# Reading a Binder Interface on an NTF2-Family Protein

## The target and its site

The target is a nuclear transport factor 2 family protein from Rhodocyclales, and the sequence shown may be one domain of it. The binder is a small designed protein of 87 residues. Every structure and every binding outcome described here is calculated by a structure prediction model; none is measured.

Target sequence: MSTTPSNLRRRILGLFVSSLMLTACGAEIRPGRPDPLRTEVQDLVSELERSLRFGGWSAVEHYFSSDYRGYLNDLREHFDNQRRHKLAFDVQLMINRILQQENLINVSVSWWQRWNDLQGKPHKANGTSELILRRERGELRIIDIRRPFFSGKP

Starting design of the binder: MKELTLEELKKLDGNFKFVEEYVDEDDPDKITVTFESEDLRLAFNFNDGEYPLAIKQIIDEDYYEAIAFAFLEKEEAEKLVEKYLNN

Predicted complex (target, then binder):
Amino acid sequence: MSTTPSNLRRRILGLFVSSLMLTACGAEIRPGRPDPLRTEVQDLVSELERSLRFGGWSAVEHYFSSDYRGYLNDLREHFDNQRRHKLAFDVQLMINRILQQENLINVSVSWWQRWNDLQGKPHKANGTSELILRRERGELRIIDIRRPFFSGKP
Amino acid sequence: MKELTLEELKKLDGNFKFVEEYVDEDDPDKITVTFESEDLRLAFNFNDGEYPLAIKQIIDEDYYEAIAFAFLEKEEAEKLVEKYLNN
């Protein structure tokens, strides 16, 4: 069931807060202007999305740093649990924001999932997670995740 | 994949119709709005200051491949969403 167009339009317009965006930087920070960092992060998020949908844990684990700050086994358990209980699983990721601070890159990511339970009933869920990335030997690696997007409620 | 310029994005051809929205479970101000044409899926994110847009190719009913993306100004994102809501 979709939301009626008039309600959707009102919610979107009502949530748009006008702000004075004074861009202090030069030509590198403009909407619609390609940025190599954005592309590199987008490639990582897209590859992670594909691994979450089609890969095994080893494919997902590839994107994590050996210095990952959480317990990687907890993520593996959540991943394995999803594989056992979510049929016809679909996950989509989308970058919200990329913030670089010193040697870390904070990436806010929206996620949404669809699946059938073991009885064939359809479900969906969505949320936002933050990936903290660090460049290691030329590649971006995940060193922390806040609100992991593959550990939502079944 | 390719980050599109605004000019390239405006050339994106298709009869995009609203599909659904996603509201973050913890923050009702974080909204993703999605549209589909015959072969593309667009997802607009609001409430992040850069207003990113994801562009995916529809492979089948349940599968999309990311092919491009953009970061928009607020007004540009609002105009495109309003345009596609009226389709």

The target's site combines two helices with the face of a neighboring sheet. The helices supply many arginines (Arg9, Arg11, Arg38, Arg50, Arg53) and a greasy patch around Leu8, Ile12, Leu15 and Phe16. The strands supply Met94 and Trp112 among polar residues such as Gln92, Asn96 and Ser110. The binder covers this surface with five strands, their connecting loops and a C-terminal helix.

Each mutant below is compared with the running best, which at first is the starting design.

## Strand three, a loop and the start of strand five

The first mutant is Arg41Lys/Glu50Ser/Tyr63Asp. In the starting binder, Arg41 on strand three sits near the target's Arg114, a like charge. Glu50, in a loop, forms a salt bridge with the target's Arg38, and Tyr63 on strand five packs against Arg53 and Phe54.

The predicted effect on target engagement is improved relative to the running best, so all three changes carry forward. Lys41 now rests on Gln92, Ser50 hydrogen-bonds to the backbone of Asn96, and Asp63 forms a salt bridge with Arg50 while still touching Phe54. An acid facing an arginine is a plausible benefit, but the three changes arrive together and cannot be credited separately.

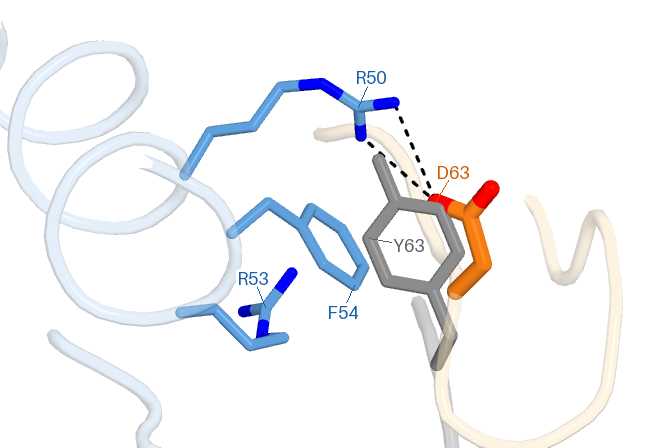
Close-up of Tyr63Asp beside the target's Arg50, Arg53 and Phe54, with the old side chain in gray, the new one in orange and the target's residues in blue. The close-ups each come from a single predicted structure, whose polar contacts are dashed; a bond that most other predictions lack is treated as absent in the text.

## Strand one and the Phe69 contact

The next mutant is Glu20Ile/Tyr22Phe, both on strand one. Glu20 forms salt bridges with the target's Arg114 and Lys124. Tyr22 packs on Trp112 and Asn126 and hydrogen-bonds to Arg114.

The mutant's interface is likely far worse than that of the running best, which stays in place. The model finds no dependable arrangement, so there are no new contacts to read. Isoleucine carries no charge to pair with Arg114 and Lys124, which may contribute, but the pair of changes is not separated here.

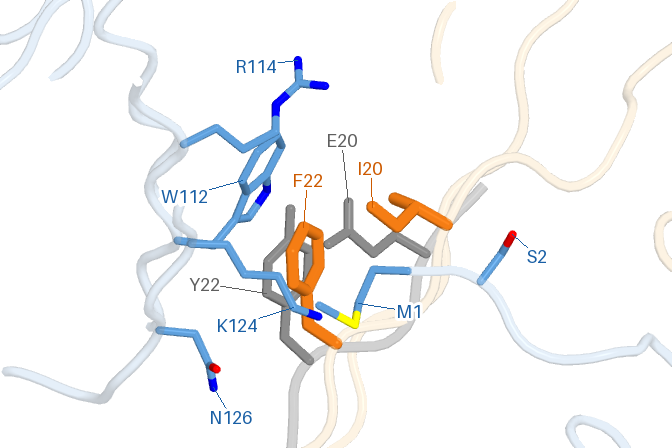
Close-up of Tyr22Phe and Glu20Ile near the target's Trp112, Arg114, Lys124 and Asn126.

Phe69Asp is a single change on strand five, where Phe69 packs against the target's Arg38, Thr39 and Gln42.

The way I see it, Phe69Asp is a large predicted loss for binding, and the running best is unchanged. Again the pose cannot be trusted in detail. The likely reason is that a small, charged side chain cannot replace the broad aromatic surface of phenylalanine.

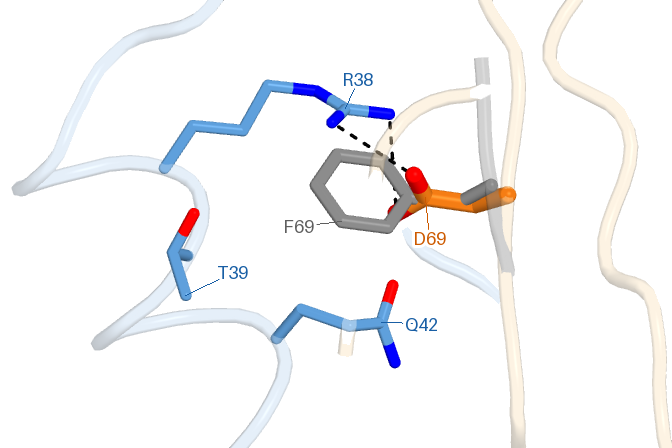
Close-up of Phe69Asp near the target's Arg38, Thr39 and Gln42.

Glu20Asn/Ala66Glu/Phe69Tyr returns to two of these positions and adds Ala66, which only grazes the target's Ser46. Glu20 still pairs with Arg114 and Lys124, and Phe69 still covers Arg38, Thr39 and Gln42.

Applied to this binder, the three changes yield a much looser predicted binder of the target, and none is kept. No reliable pose emerges. Asparagine is neutral, so the charge pairing of Glu20 is probably lost, but the shares owed to Glu66 and Tyr69 remain unknown.

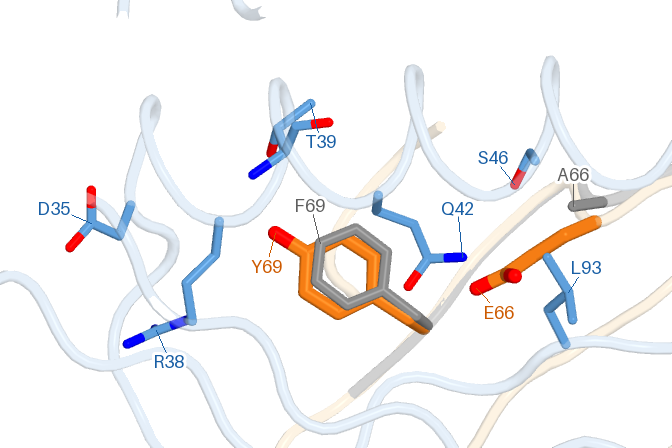
Close-up of Phe69Tyr and Ala66Glu, laid onto the earlier design's pose, near the target's Arg38, Thr39, Gln42 and Ser46.

## From strand one to the C-terminal helix

Val23Ser/Glu78Lys joins strand one to the C-terminal helix. Val23 makes a backbone hydrogen bond to the target's Asn126, while Glu78 makes only glancing contact with Ile12.

The predicted effect on target engagement is reduced relative to the running best, and the mutant is set aside. Ser23 keeps the backbone hydrogen bond, and Lys78 gains packing on Ile12, Leu13 and Phe16. The contacts therefore do not explain the loss; added contact is not always added affinity, even in a prediction.

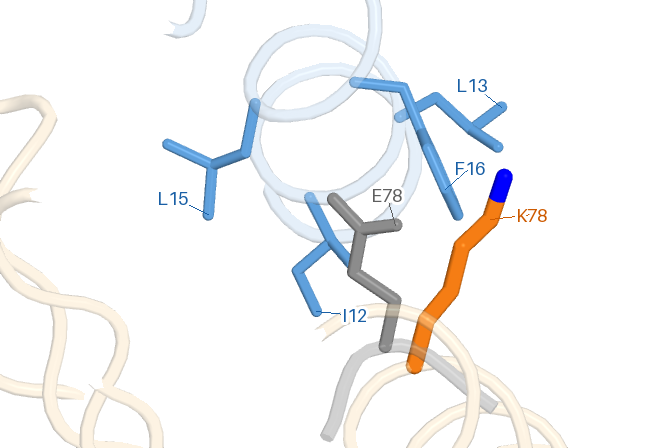
Close-up of Glu78Lys near the target's Ile12, Leu13, Leu15 and Phe16.

Glu3Arg/Asn47Met/Glu82Arg spans the binder. Glu3, near the N-terminus, packs on the target's Pro34, hydrogen-bonds to the backbone of Asp35 and forms a salt bridge with Arg38. Asn47 packs on and hydrogen-bonds to Asn96. Glu82, on the helix, has no lasting target contact.

The mutant's interface is likely far worse than that of the running best, which remains as it was. The model offers no trustworthy pose. Arginine at position 3 would put a positive charge where Glu3 met Arg38, a probable source of repulsion, though the other two changes may also matter.

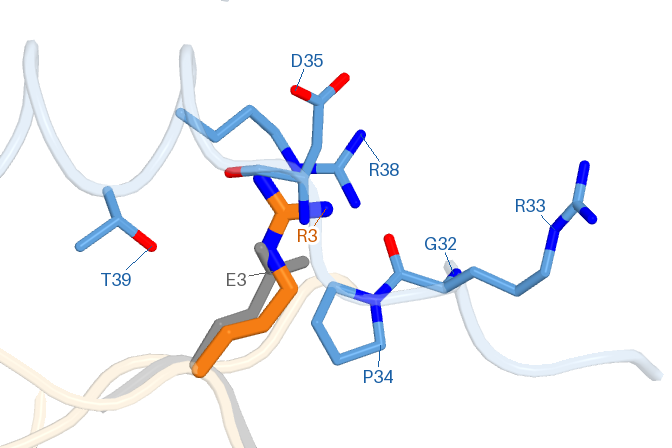
Close-up of Glu3Arg, laid onto the earlier design's pose, near the target's Pro34, Asp35 and Arg38.

Leu6Met/Pro52Trp/Leu85Gln also touches distant regions. Leu6 has no lasting target contact, Pro52 on strand four packs on the target's Met94 and Asn96, and Leu85 on the C-terminal helix packs on Leu8.

The way I see it, this combination is a large predicted loss for binding, and it is not carried forward. The pose is again unreliable. Tryptophan is much bulkier than proline, and glutamine is more polar than leucine; either could disturb the fit, but the mutant cannot say which does.

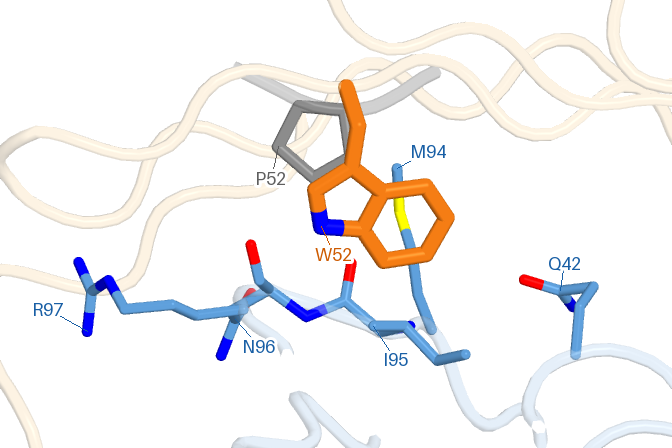
Close-up of Pro52Trp, laid onto the earlier design's pose, near the target's Met94, Ile95, Asn96 and Arg97.

## The middle of strand three and the aromatic on strand one

Asn45Gln is a single change on strand three. Asn45 packs on the target's Met94 and hydrogen-bonds to Asn96 and Ser110.

Applied to this binder, Asn45Gln yields a tighter predicted binder of the target and becomes part of the running best. Gln45 keeps all of those contacts and adds packing on Asn96. The likely reason is size: glutamine has the same amide group on a longer side chain, so it can reach further without giving up polarity.

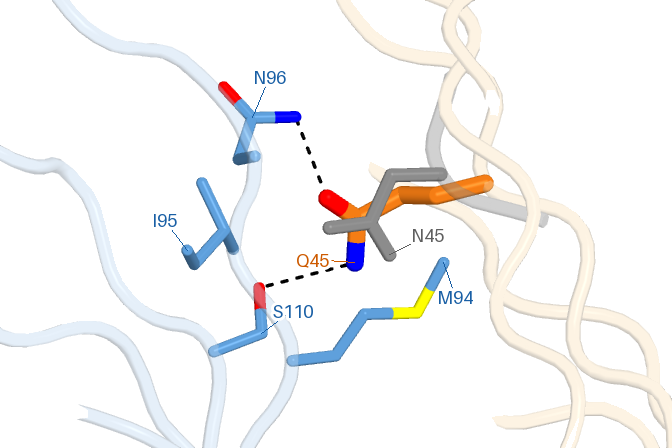
Close-up of Asn45Gln near the target's Met94, Ile95, Asn96 and Ser110.

Tyr22Phe/Asp62Glu revisits strand one, now with Glu20 left in place. Tyr22 packs on the target's Trp112 and hydrogen-bonds to Arg114. Asp62, in a loop, lightly touches Arg53 and Phe54.

The predicted effect on target engagement is improved relative to the running best, and both changes carry forward. Phe22 gives up the hydrogen bond but packs on Trp112 and Asn126; Glu62 still only brushes Phe54. Nearby, Lys30 gains a hydrogen bond to Ser110. An aromatic, nonpolar ring plausibly suits Trp112, although Glu62 may share the credit.

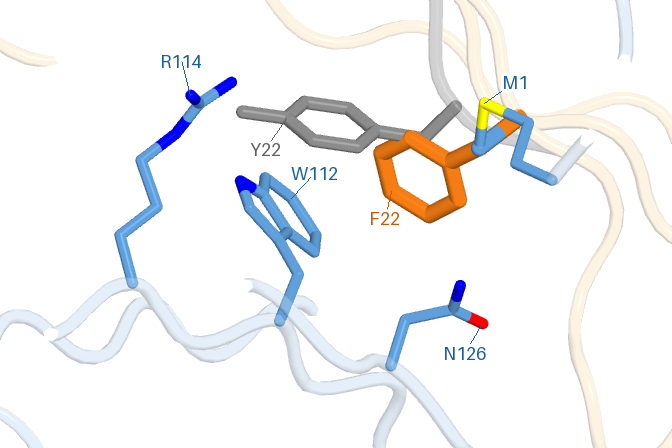
Close-up of Tyr22Phe near the target's Trp112, Arg114 and Asn126.

## Strand five, strand two and the polar contacts between

Tyr64Met/Glu78Arg pairs strand five with the C-terminal helix. Tyr64 packs on the target's Arg53, Asp90 and Gln92, hydrogen-bonds to Asp90, and makes a backbone hydrogen bond to Arg53. Glu78 barely meets Phe16.

The mutant's interface is likely far worse than that of the running best, which does not change. Met64 retains only the backbone hydrogen bond, while Arg78 packs on Phe16. Methionine has neither a ring nor a hydroxyl, which probably accounts for some of the loss, but Arg78 is a second suspect.

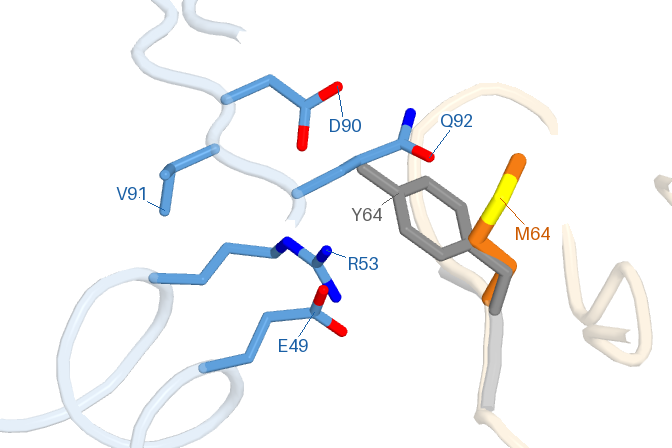
Close-up of Tyr64Met near the target's Arg53, Asp90 and Gln92.

Lys30Tyr is a single change on strand two. Lys30 packs on the target's Asn96 and hydrogen-bonds to Ser110 and Thr128.

The way I see it, Lys30Tyr is a large predicted loss for binding, and lysine stays. Tyr30 still packs on Asn96 but swaps both hydrogen bonds for one to Arg97. Nearby, Asp26 loses its hydrogen bond to the backbone of Thr128. A bulky ring seems a poor substitute for a slim, charged chain among these polar residues.

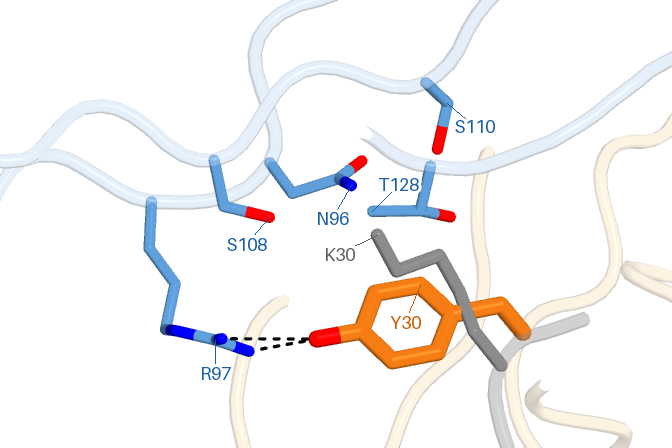
Close-up of Lys30Tyr near the target's Asn96, Arg97, Ser110 and Thr128.

Phe69Trp tests a larger aromatic where Phe69 packs on the target's Arg38, Thr39 and Gln42.

Applied to this binder, Phe69Trp yields a much looser predicted binder of the target, so phenylalanine remains. Trp69 keeps Arg38 and Gln42 but loses Thr39, and Glu3 loses its hydrogen bond to the backbone of Asp35. The extra bulk of tryptophan probably fits this spot less well.

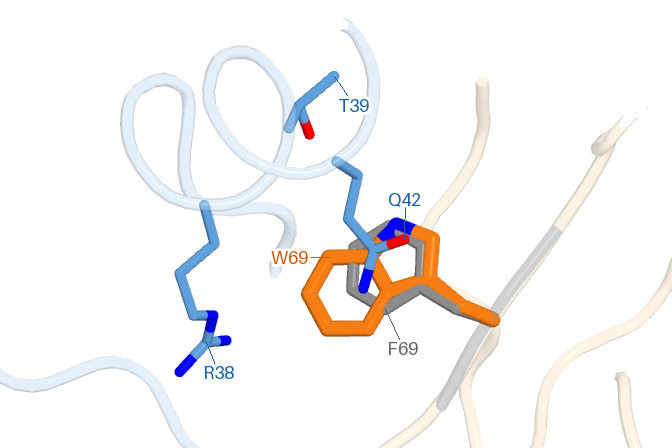
Close-up of Phe69Trp near the target's Arg38, Thr39 and Gln42, with the old binder laid onto the new pose.

Phe44Tyr/Asp48Glu/Ala66Phe combines a strand-three residue, a loop residue and a strand-five residue. Phe44 grazes the target's Met94, Asp48 makes a backbone hydrogen bond to Arg97, and Ala66 grazes Ser46.

The predicted effect on target engagement is strongly reduced relative to the running best, and nothing is carried forward. Tyr44 has no lasting contact, Glu48 packs on Asn96 without the bond to Arg97, and Phe66 packs on Gln42 and Ser46. Lys30 also loses its hydrogen bonds to Ser110 and Thr128. Those losses fit the outcome, but no single change can be blamed.

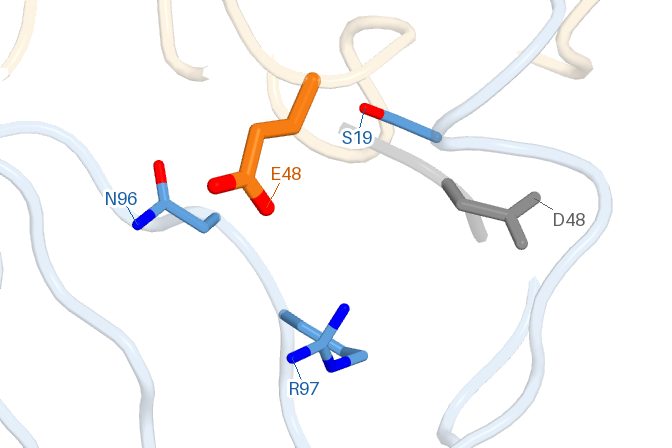
Close-up of Asp48Glu near the target's Asn96 and Arg97, with the old binder laid onto the new pose.

## The loop after strand one, the core-facing strands and the helix

Asp24Thr/Gln45Asn changes the loop after strand one and puts asparagine back at position 45. Asp24 packs on the target's Gly127 and hydrogen-bonds to Thr128. Gln45 packs on Met94 and hydrogen-bonds to Asn96 and Ser110.

The mutant's interface is likely far worse than that of the running best, which keeps Asp24 and Gln45. Thr24 touches only Gly127. Asn45 loses Ser110, though it gains a hydrogen bond to the backbone of Ile95. The shorter amide's lost contact agrees with the earlier Asn45Gln result, but Thr24 clouds the comparison.

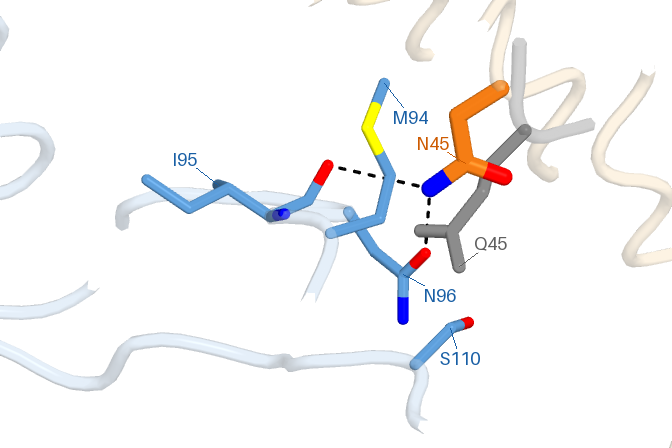
Close-up of Gln45Asn near the target's Met94, Ile95, Asn96 and Ser110.

Phe71Leu is a single change on strand five, where Phe71 packs on the target's Arg38.

The way I see it, Phe71Leu is a large predicted loss for binding, and phenylalanine stays. Leu71 still packs on Arg38, but Glu20 loses its salt bridge with Lys124, and Asp24 and Glu25 lose contacts too. Leucine lacks the flat aromatic face that can sit well against an arginine, a likely but partial explanation.

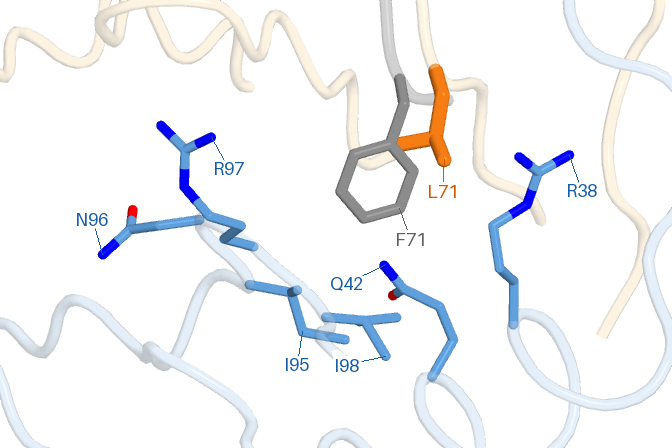
Close-up of Phe71Leu near the target's Arg38 and Gln42.

Leu53Phe is a single change on strand four, where Leu53 only skims the target's Met94.

Applied to this binder, Leu53Phe yields a much looser predicted binder of the target and is not kept. Phe53 skims Met94 just as before, so its own contacts do not explain the result. Losses appear elsewhere, at Glu25 and Asp26; the larger ring may disturb the binder's own packing.

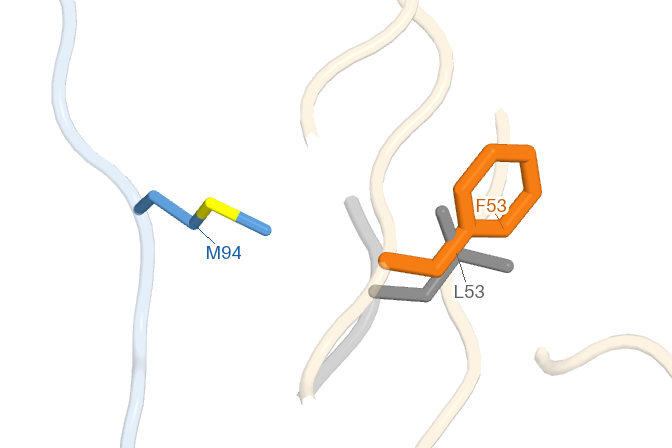
Close-up of Leu53Phe near the target's Met94.

Glu78Arg now appears alone on the C-terminal helix, where Glu78 lightly touches the target's Phe16.

The predicted effect on target engagement is reduced relative to the running best, and glutamate is retained. Arg78 packs on Phe16, yet Glu20 loses Lys124, and Lys30 loses Ser110. Another positive charge is probably unwelcome against so arginine-rich a target. The loss is smaller than when Tyr64Met accompanies this change, which suggests that Met64 does harm of its own.

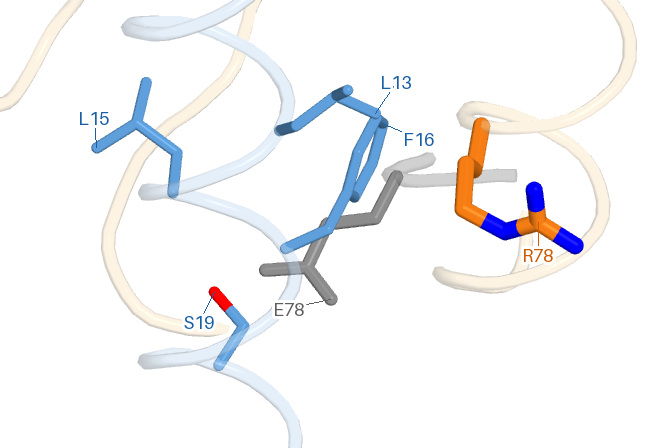
Close-up of Glu78Arg near the target's Leu13, Leu15, Phe16 and Ser19.

## The design as a whole

The overall best is the running best that carries Arg41Lys, Glu50Ser, Tyr63Asp, Asn45Gln, Tyr22Phe and Asp62Glu. It is predicted to bind far better than the starting design; whether it binds in reality is unknown.

Final design of the binder: MKELTLEELKKLDGNFKFVEEFVDEDDPDKITVTFESEDLKLAFQFNDGSYPLAIKQIIDEEDYEAIAFAFLEKEEAEKLVEKYLNN

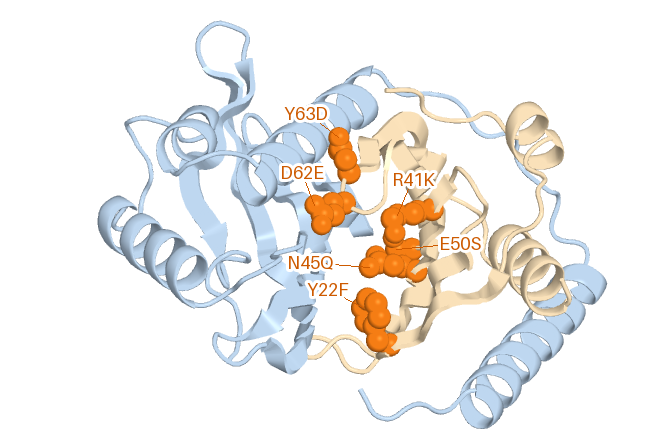
The whole final complex, with the target in pale blue, the binder in pale orange and the side chains that differ from the start as orange spheres.

## What this target wants from a binder

The predictions favor phenylalanine at binder positions 69 and 71, against the target's Arg38 and its neighbors. At 69, aspartate and tryptophan each fail alone, and tyrosine fares badly in company; at 71, leucine is not enough. Tyrosine is favored at 64, beside Arg53, Asp90 and Gln92. Phenylalanine at 22 looks suitable against Trp112, though its gain comes together with Glu62.

Across the polar strands, the predictions favor glutamine at 45, long enough to pack on Met94 and Asn96 while hydrogen-bonding to Asn96 and Ser110. They also favor lysine over tyrosine at 30, near Ser110 and Thr128.

Acidic side chains suit the target's basic residues: Glu3 near Arg38, Glu20 near Arg114 and Lys124, and Asp63 near Arg50. The evidence for each comes from combined changes, so it is suggestive rather than firm.

What to avoid, by these predictions, is positive charge at 78, extra bulk at 53 or 69, and the assumption that more contacts mean better binding. Lys78 and Arg78 both gain packing in mutants that are predicted to do worse. A new side chain has to suit its immediate neighbors and also leave the surrounding contacts intact.